# Varying a nanobody against a YkuD domain-containing protein

The target is a YkuD domain-containing protein.

Target sequence: MNKELFNKASKADFSKILINKGYAYFTKGKYNLNIIGIRNSGNNVTNKFDDVIVLEYIDMYGIKSRNIFAATTDPGITSMTKPVSYKGCAILVPGQYRSAWKLGYHKGKYEAIVQYKPVKVYRDNNKDAVYDFNPKTIEEGTFGINIHKAGKHSTQVDNWSAGCQVLANKEDFDTLMKLAHRQISQGYGKLFTYTLINEEDL

Starting nanobody, numbered sequentially rather than by an antibody scheme: QLQLVESGGGLVQAGGSLRLSCTASGSNFNMGWFRQGPGKEREFVAYIRLSDGTTYYADSVKGRFTISRDNAKNTLYLQMNSLKSEDTAVYYCAAQQMVNGNQKYVWGKGTRVTVSS

The two are predicted to dock like this:
């Protein structure tokens, strides 16, 4: 767990940060979710959950609630050095992807928040343990980039599909899924906006 | 491990006053009062932010209830004035804790307030 990043995320004003970047920040109603990934500043990534996903919303009492989940927003070392895709690892480009995810099934196995609309990715095909965020590699498309959970050995990234946004532990993922369903039942729609920012943006 | 113990509930006539207290076994969290009337869901009453002492009130109690905190005693108070029959409820003290990155409520056992007409 990245304690420094957790501390920064716990103190951050995400409404201000997102608005300053020209992104929407949802403030109306209860359970109108803000789902925000934060990529740590390091370029050398191992099989560790060194990023966070922040979930921020107004709860049933009208009070702002924040959850900070240990996560990865990048491929693990196995996917980077032995990628499943011939095009190399897909790495989600920071940005706000309005209504680009929906409820669905991750690999047909369990319910997750699955990609619905095209998103932008870098392609990293140099097969080393250093992320290549080269703008010239950006492509837009549907790559199966899902928000889902790690396997039973949650201390390391276990990854067949590069580019997924992966929560480290099951309890945090269950919380996200419960709140995703609550957004729907409260009438804010079946689609989810995901915003990915860098640690430097905090 | 955080424990909250409410006191000060009782029977009071409409128009009267009551002061609730909540003693916490720890510190460094936001605190508030909530209530649950007969056949109703638990609802927010008043809240005080740890960092700057800012207070928030439900519309139904504004001007009648005052929340305050004694940090030296880890005690939260709710002064309830001009009580109405609709204020009849079990009143709960609550704290917001960040536990492993998740904001969670910790609840006291409640203290009953009955307002007779």
């Amino acid at each position: 767990m990245n304690k420094e990043l957790f501390n920064k995320a716990s103190k951050a004003d995400f409404s201000k940060i997102l608005i300053n970047k020209g992104y929407a920040y949802f403030t109306k109603g209860k359970y109108n979710l803000n789902i925000i990934g934060i990529r740590n500043s390091g370029n050398n990534v191992t099989n560790k959950f060194d990023d966070v996903i922040v979930l921020e919303y107004i709860d049933m009492y009208g009070i702002k609630s924040r959850n900070i989940f240990a996560a990865t927003t990048d491929p693990g070392i196995t996917s980077m050095t032995k990628p499943v895709s011939y095009k190399g690892c897909a790495i989600l480009v920071p940005g706000q992807y309005r209504s680009a995810w929906k409820l669905g099934y991750h690999k047909g196995k369990y319910e997750a928040i699955v990609q619905y609309k095209p998103v932008k990715v870098y392609r990293d095909n140099n097969k080393d343990a250093v992320y290549d965020f080269n703008p010239k590699t950006i492509e837009e498309g549907t790559f199966g980039i899902n928000i889902h959970k790690a396997g039973k050995h949650s201390t390391q990234v276990d990854n067949w599909s590069a580019g997924c946004q992966v929560l480290a532990n099951k309890e945090d993922f269950d919380t996200l899924m419960k709140l995703a369903h609550r957004q729907i039942s409260q009438g804010y729609g079946k689609l989810f906006t995901y915003t990915l920012i860098n640690e430097e943006d905090l | 491990q955080l424990q909250l113990v409410e006191s000060g509930g009782g029977l009071v006539q409409a128009g009267g006053s009551l002061r609730l207290s909540c003693t916490a076994s720890g510190s460094n969290f936001n605190m508030g009062w909530f209530r649950q009337g007969p056949g109703k869901e638990r609802e927010f009453v008043a809240y005080i932010r740890l960092s700057d002492g800012t207070t928030y009130y439900a519309d139904s109690v504004k001007g009648r209830f005052t929340i305050s905190r004694d940090n030296a005693k880890n005690t939260l108070y709710l002064q309830m004035n001009s009580l109405k029959s609709e204020d009849t409820a079990v009143y709960y003290c609550a704290a917001q804790q960040m536990v492993n990155g998740n904001q969670k409520y910790v609840w006291g056992k409640g203290t009953r307030v009955t307002v007779s007409s």

All structures and binding outcomes here are computed predictions, untested by experiment.

## The binder's CDR3 loop

The first mutant changes the binder's glycine 101 to arginine. Gly101 shares a backbone hydrogen bond with the target's Ile68. Computed against the starting design, the mutation is strongly negative for binding. No reliable bound arrangement emerges, perhaps because a long, charged side chain is a poor neighbor for the hydrophobic Ile68. The start remains the running best, the design each new mutant is built from.

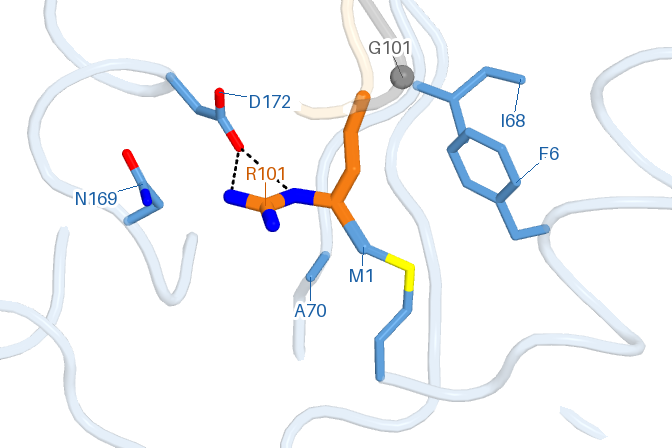
Glycine 101 to arginine near target Phe6, Ile68 and Asp172, with the old residue gray, the new one orange and target residues blue. Only one of the repeated predictions is pictured each time, with dashes for its possible hydrogen bonds; some don't hold up in repeat predictions, and the text doesn't count them.

Next comes glutamine 96 to isoleucine. Gln96 only grazes the target's Ile63 and Lys64. Predicted target engagement improves, and this mutant becomes the running best. Ile96 rests against target Ile63, while the binder's Met98 and Gln103 gain contacts with target Ile68 and Ser65, respectively. A branched hydrocarbon probably suits Ile63 better than a polar amide does.

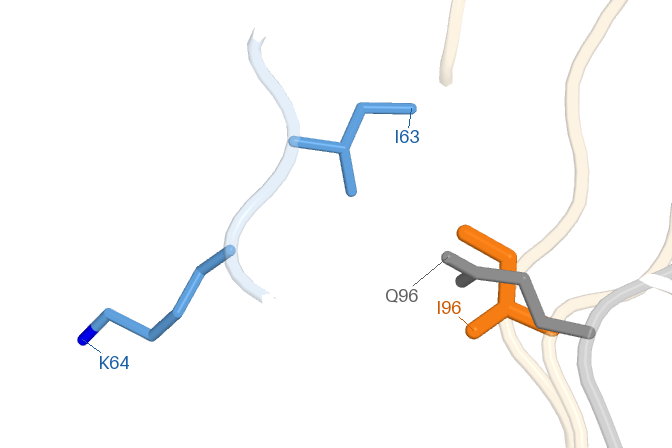
Glutamine 96 to isoleucine beside target Ile63 and Lys64.

Changing asparagine 102 to leucine replaces a residue that hydrogen-bonds to the target's Asn67 and Asp172. The mutant shows poorer predicted binding. The binder shifts: Leu102 meets target Leu179, and binder Asn100 gains a backbone hydrogen bond with target Thr175. Meanwhile, Ile96 leaves target Ile63, and Met98 and Gly101 lose their hold on target Ile68. The asparagine's polar bonds may help keep the loop in register.

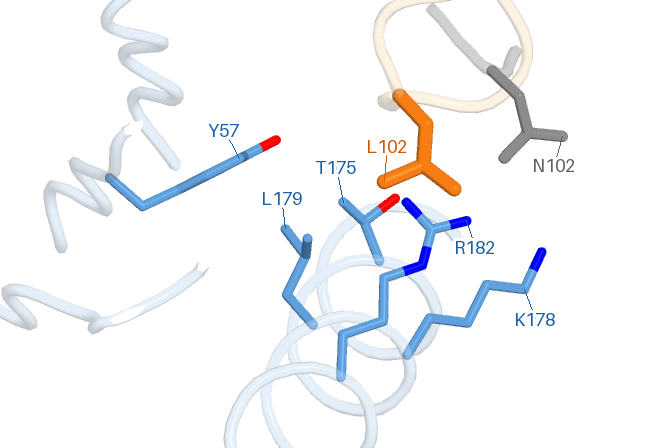
Asparagine 102 to leucine near target Thr175 and Leu179, with the old binder overlaid on the new pose.

Tyrosine 105 to methionine alters a side chain that hydrogen-bonds to target Asp59 and lies against both Asp59 and Tyr61. In the prediction, this mutant binds far less strongly. It has no dependable placement on the target, plausibly because methionine offers neither a flat ring nor a hydroxyl.

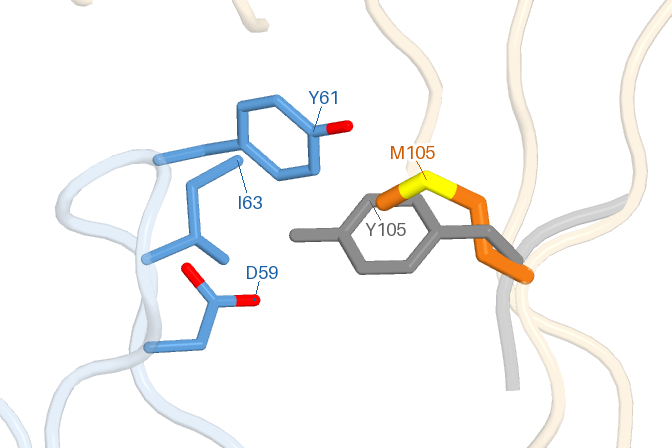
Tyrosine 105 to methionine, overlaid on the earlier pose beside target Asp59, Tyr61 and Ile63.

Isoleucine 96 to arginine revisits the residue now touching target Ile63. The mutation is expected to make a much looser binder than the running best. The complex is no longer predicted with confidence. Together with the glutamine result, this suggests that position 96 prefers a nonpolar side chain.

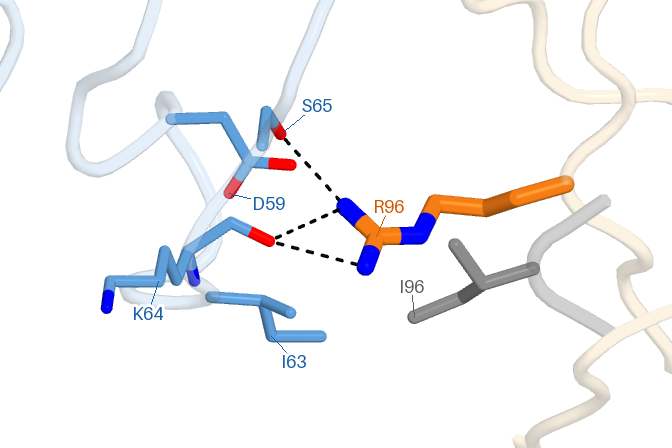
Isoleucine 96 to arginine near target Asp59, Ile63 and Lys64.

A double mutant combines methionine 98 to leucine with tyrosine 105 to phenylalanine. Met98 lies against target Arg66 and Ile68, while Tyr105 engages target Asp59 and Tyr61. Compared with the running best, it is predicted to be much the weaker binder, with no trustworthy pose. Losing the hydroxyl that bonds to Asp59 could matter, but neither mutation is tested alone.

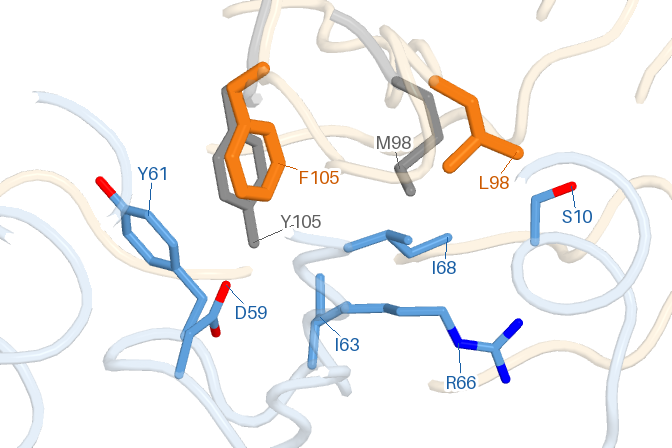
Methionine 98 to leucine and tyrosine 105 to phenylalanine, overlaid on the earlier pose near target Asp59, Tyr61, Arg66 and Ile68.

Methionine 98 to glutamate puts a negative charge on the side chain touching target Arg66 and Ile68. The computed effect on binding is strongly negative, and the binder's placement becomes uncertain. Glutamate could in principle pair with the arginine, but the cost of holding a charge beside Ile68 may outweigh that attraction.

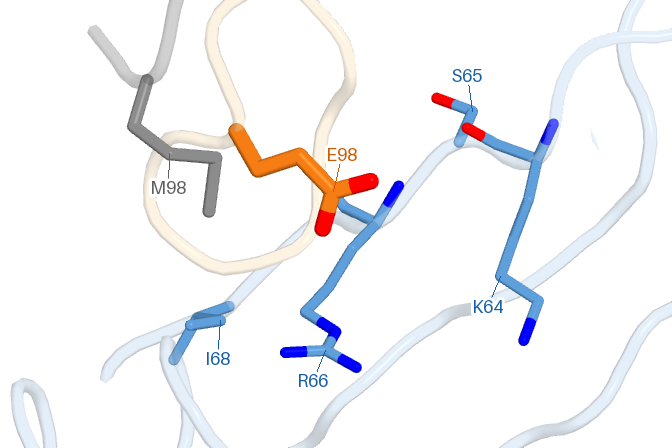
Methionine 98 to glutamate, overlaid on the earlier pose near target Arg66 and Ile68.

## The CDR3 tip and the CDR2 region

Glycine 101 to tryptophan adds a bulky ring system where the only link is a backbone hydrogen bond to target Ile68. Modelled engagement improves greatly, making this the running best, with Ile96 carried along.

Trp101 keeps the backbone bond and nestles against Ile68 and the target's helix residues Phe6, Asn7 and Ser10. Binder Asn102 trades its hydrogen bond to target Asn67 for close packing, and Gln103 gains a backbone hydrogen bond to that residue, although Met98 loses touch with Ile68. The broad ring probably covers surface between helix and strand that glycine leaves bare. Arginine's trouble here thus seems to be charge or shape rather than size alone.

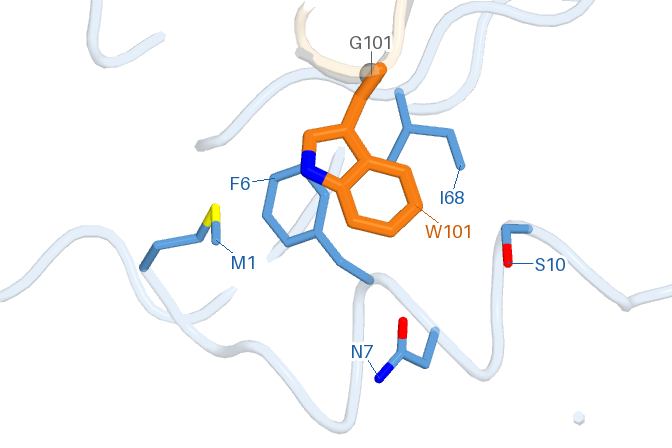
Glycine 101 to tryptophan among target Phe6, Asn7, Ser10 and Ile68.

The next mutant pairs tyrosine 47 to methionine with tryptophan 101 to tyrosine. Tyr47 sits against target Ile63, and Trp101 spans the target's helix and Ile68. The pair shows poorer predicted binding. Met47 hardly reaches Ile63. Tyr101 keeps the tryptophan's partners, touches target Met1 and hydrogen-bonds to target Asn7, but the bonds from binder Asn102 to target Asp172 and binder Gln103 to target Asn67 disappear. These losses may outweigh the gains, and either mutation could be responsible.

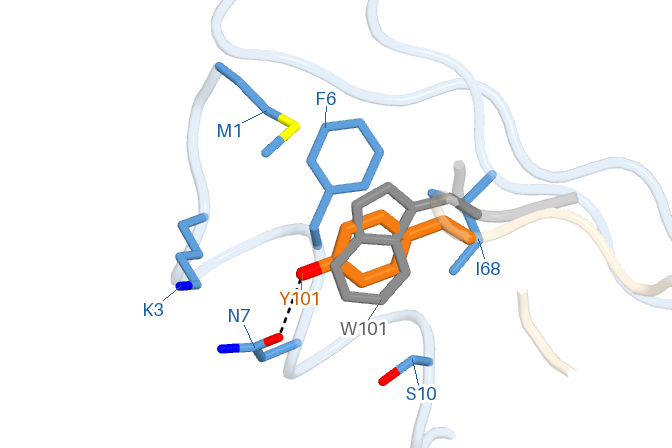
Tryptophan 101 to tyrosine among target Met1, Phe6, Asn7, Ser10 and Ile68.

Leucine 50 to tryptophan enlarges a binder residue with no consistent target contact. The mutant is predicted to bind about as strongly, and Leu50 stays. Trp50 finds no lasting partner either, which likely explains why its extra surface earns nothing.

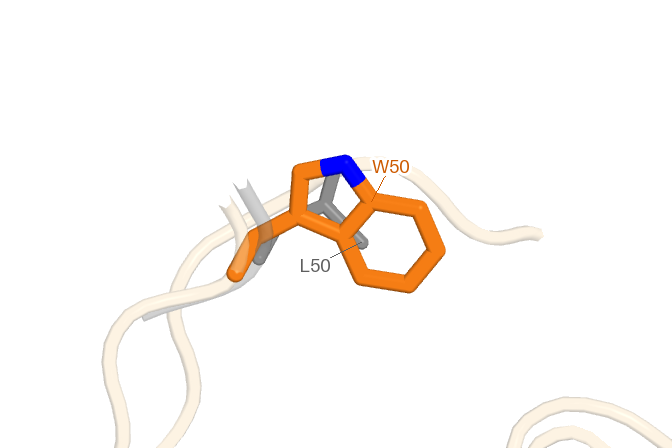
Leucine 50 to tryptophan, with no target residue near enough to draw.

## Where CDR3 runs along the target's strand

Asparagine 102 to valine comes together with glutamine 103 to aspartate. Asn102 touches target Asn67 and bonds to Asp172. Gln103 lies on target Ser65 and makes hydrogen bonds involving backbone atoms with Lys64, Arg66 and Asn67. The mutations are expected to make a much looser binder.

Val102 retains only the Asn67 contact, Asp103 bonds only to Arg66, and binder Ile96 slips off target Ile63. A thinner hydrogen-bond network is a likely cause, though the blame cannot be divided between the mutations.

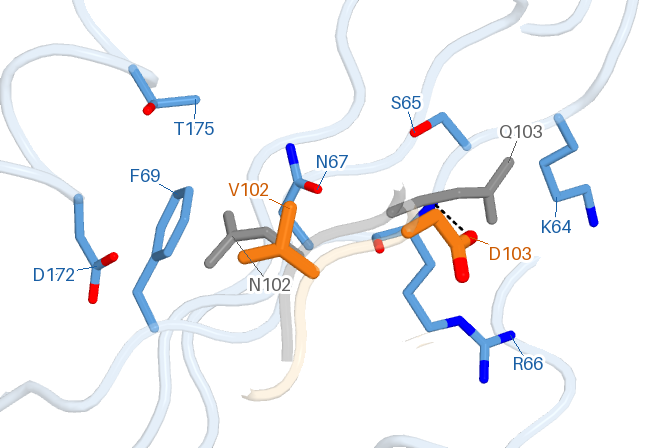
Asparagine 102 to valine and glutamine 103 to aspartate beside target Lys64 through Asn67 and Asp172.

Another mutant joins tryptophan 101 to isoleucine with asparagine 102 to arginine. On the target, Trp101 covers Phe6, Asn7, Ser10 and Ile68, and Asn102 engages Asn67 and Asp172. Against the running best, this is by far the weaker binder in the prediction. No convincing complex forms, so contacts cannot show whether the missing ring, the long arginine or both are at fault.

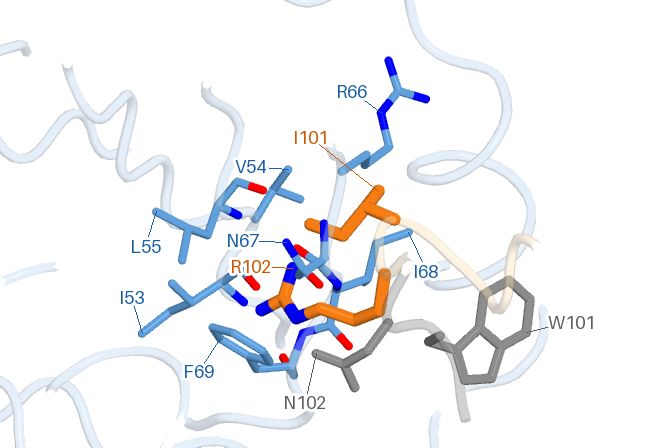
Tryptophan 101 to isoleucine and asparagine 102 to arginine, overlaid on the earlier pose near target Arg66 through Phe69.

Asparagine 100 to proline accompanies tyrosine 105 to aspartate. Asn100 has no regular target partner, whereas Tyr105 holds target Asp59 and Tyr61. The computed result is strongly negative for binding, leaving no reliable pose. Aspartate removes the ring and may repel Asp59, and proline could also distort the loop.

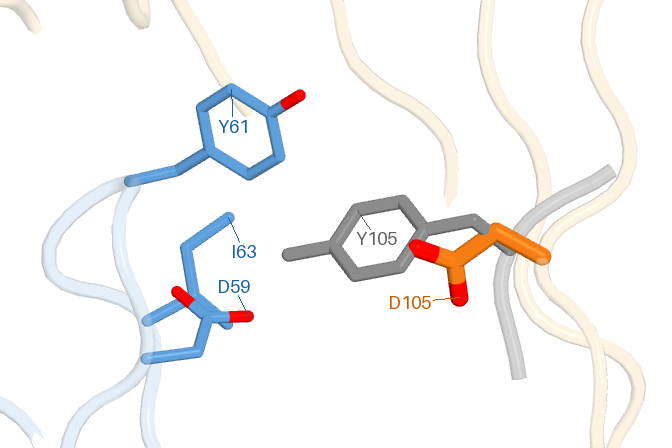
Tyrosine 105 to aspartate, overlaid on the earlier pose beside target Asp59, Tyr61 and Ile63.

Next are asparagine 102 to phenylalanine and glutamine 103 to asparagine, replacing the residues that engage target Asp172 and the strand from Lys64 to Asn67. Predicted engagement falls sharply.

The binder moves, with Phe102 against target Thr175 and Leu179, and Asn103 bonded to target Asp59. Trp101 abandons target Phe6 and Asn7 for Asp172 and Thr175. Binder Glu41 gains a salt bridge to target Lys30, but binder Phe44 loses target Tyr61. As with leucine, a large hydrophobe at 102 may draw the loop toward Leu179, though the shorter side chain at 103 could contribute.

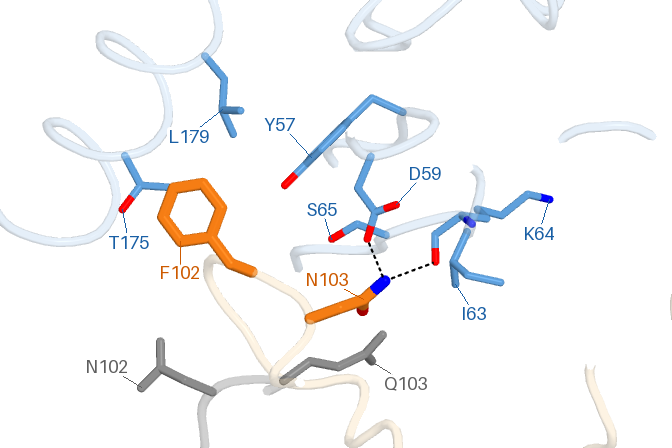
Asparagine 102 to phenylalanine and glutamine 103 to asparagine near target Asp59, Thr175 and Leu179, with the old binder overlaid on the new pose.

## The periphery and the framework face

Asparagine 30 to aspartate and glutamine 97 to valine change two binder residues that lack persistent target contacts. The mutant shows better predicted binding and becomes the running best. Neither new residue holds the target directly, although binder Tyr105 now also touches target Ile63. An indirect effect on loop shape is possible, but the contacts do not really explain the gain or say which mutation supplies it.

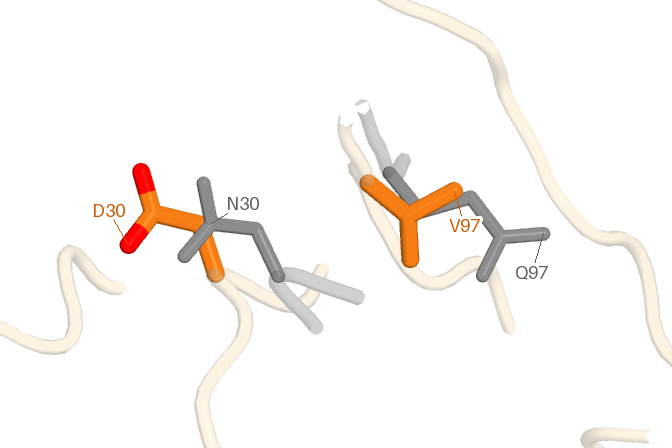
Asparagine 30 to aspartate and glutamine 97 to valine, with no target residue near enough to draw.

Tyrosine 47 to phenylalanine removes the hydroxyl from a binder ring resting on target Ile63. The mutant is expected to bind about as strongly, so Tyr47 stays. Phe47 makes the same contact, suggesting that the ring does the work.

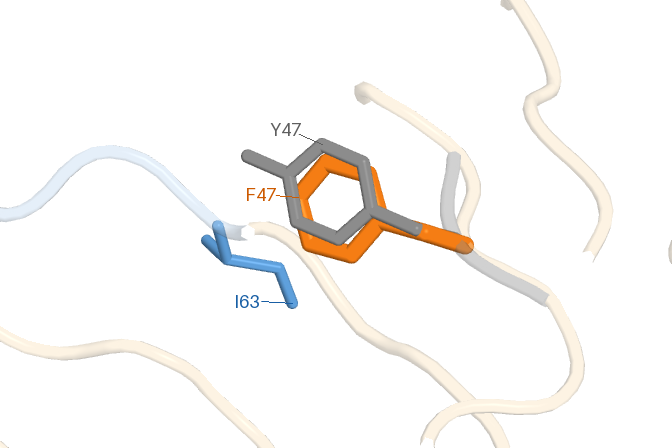
Tyrosine 47 to phenylalanine beside target Ile63.

## What the target favors

The best design overall carries asparagine 30 to aspartate, glutamine 96 to isoleucine, glutamine 97 to valine and glycine 101 to tryptophan. Its interface is confidently modelled, and its predicted binding is far better than the start's.

Final sequence: QLQLVESGGGLVQAGGSLRLSCTASGSNFDMGWFRQGPGKEREFVAYIRLSDGTTYYADSVKGRFTISRDNAKNTLYLQMNSLKSEDTAVYYCAAIVMVNWNQKYVWGKGTRVTVSS

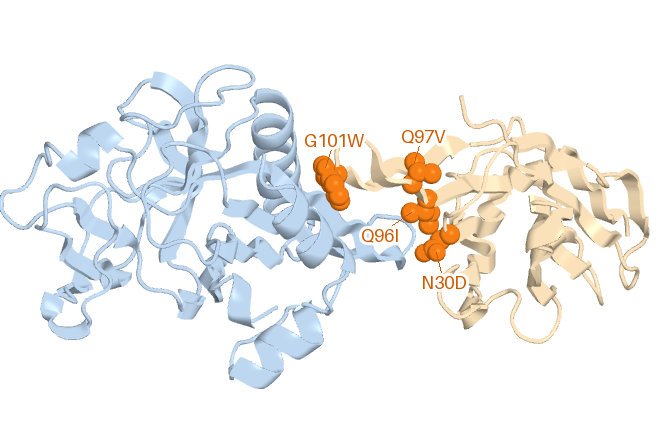
The whole final complex, with the target pale blue, the binder pale orange and side chains that differ from the start as orange spheres.

The predictions favor a nonpolar, largely aromatic cover over the target's Tyr61 and Ile63. The binder's Phe34, Phe44, Tyr47, Ile96, Tyr105 and Trp107 supply it, with Arg42 also touching Tyr61. Position 96 does best with a hydrophobe, and 47 accepts tyrosine or phenylalanine. Position 105 favors tyrosine, which also hydrogen-bonds to target Asp59.

Along CDR3, they favor tryptophan at 101 to bridge the target's N-terminal helix and Ile68, asparagine at 102 to bond with target Asp172, and glutamine at 103 to follow the target's strand from Lys64 to Asn67.

They argue against arginine at 96 or 101, glutamate at 98, hydrophobic replacements at 102 and giving up Tyr105. In these models, new contacts do not pay when they come at the cost of the loop's alignment along that strand.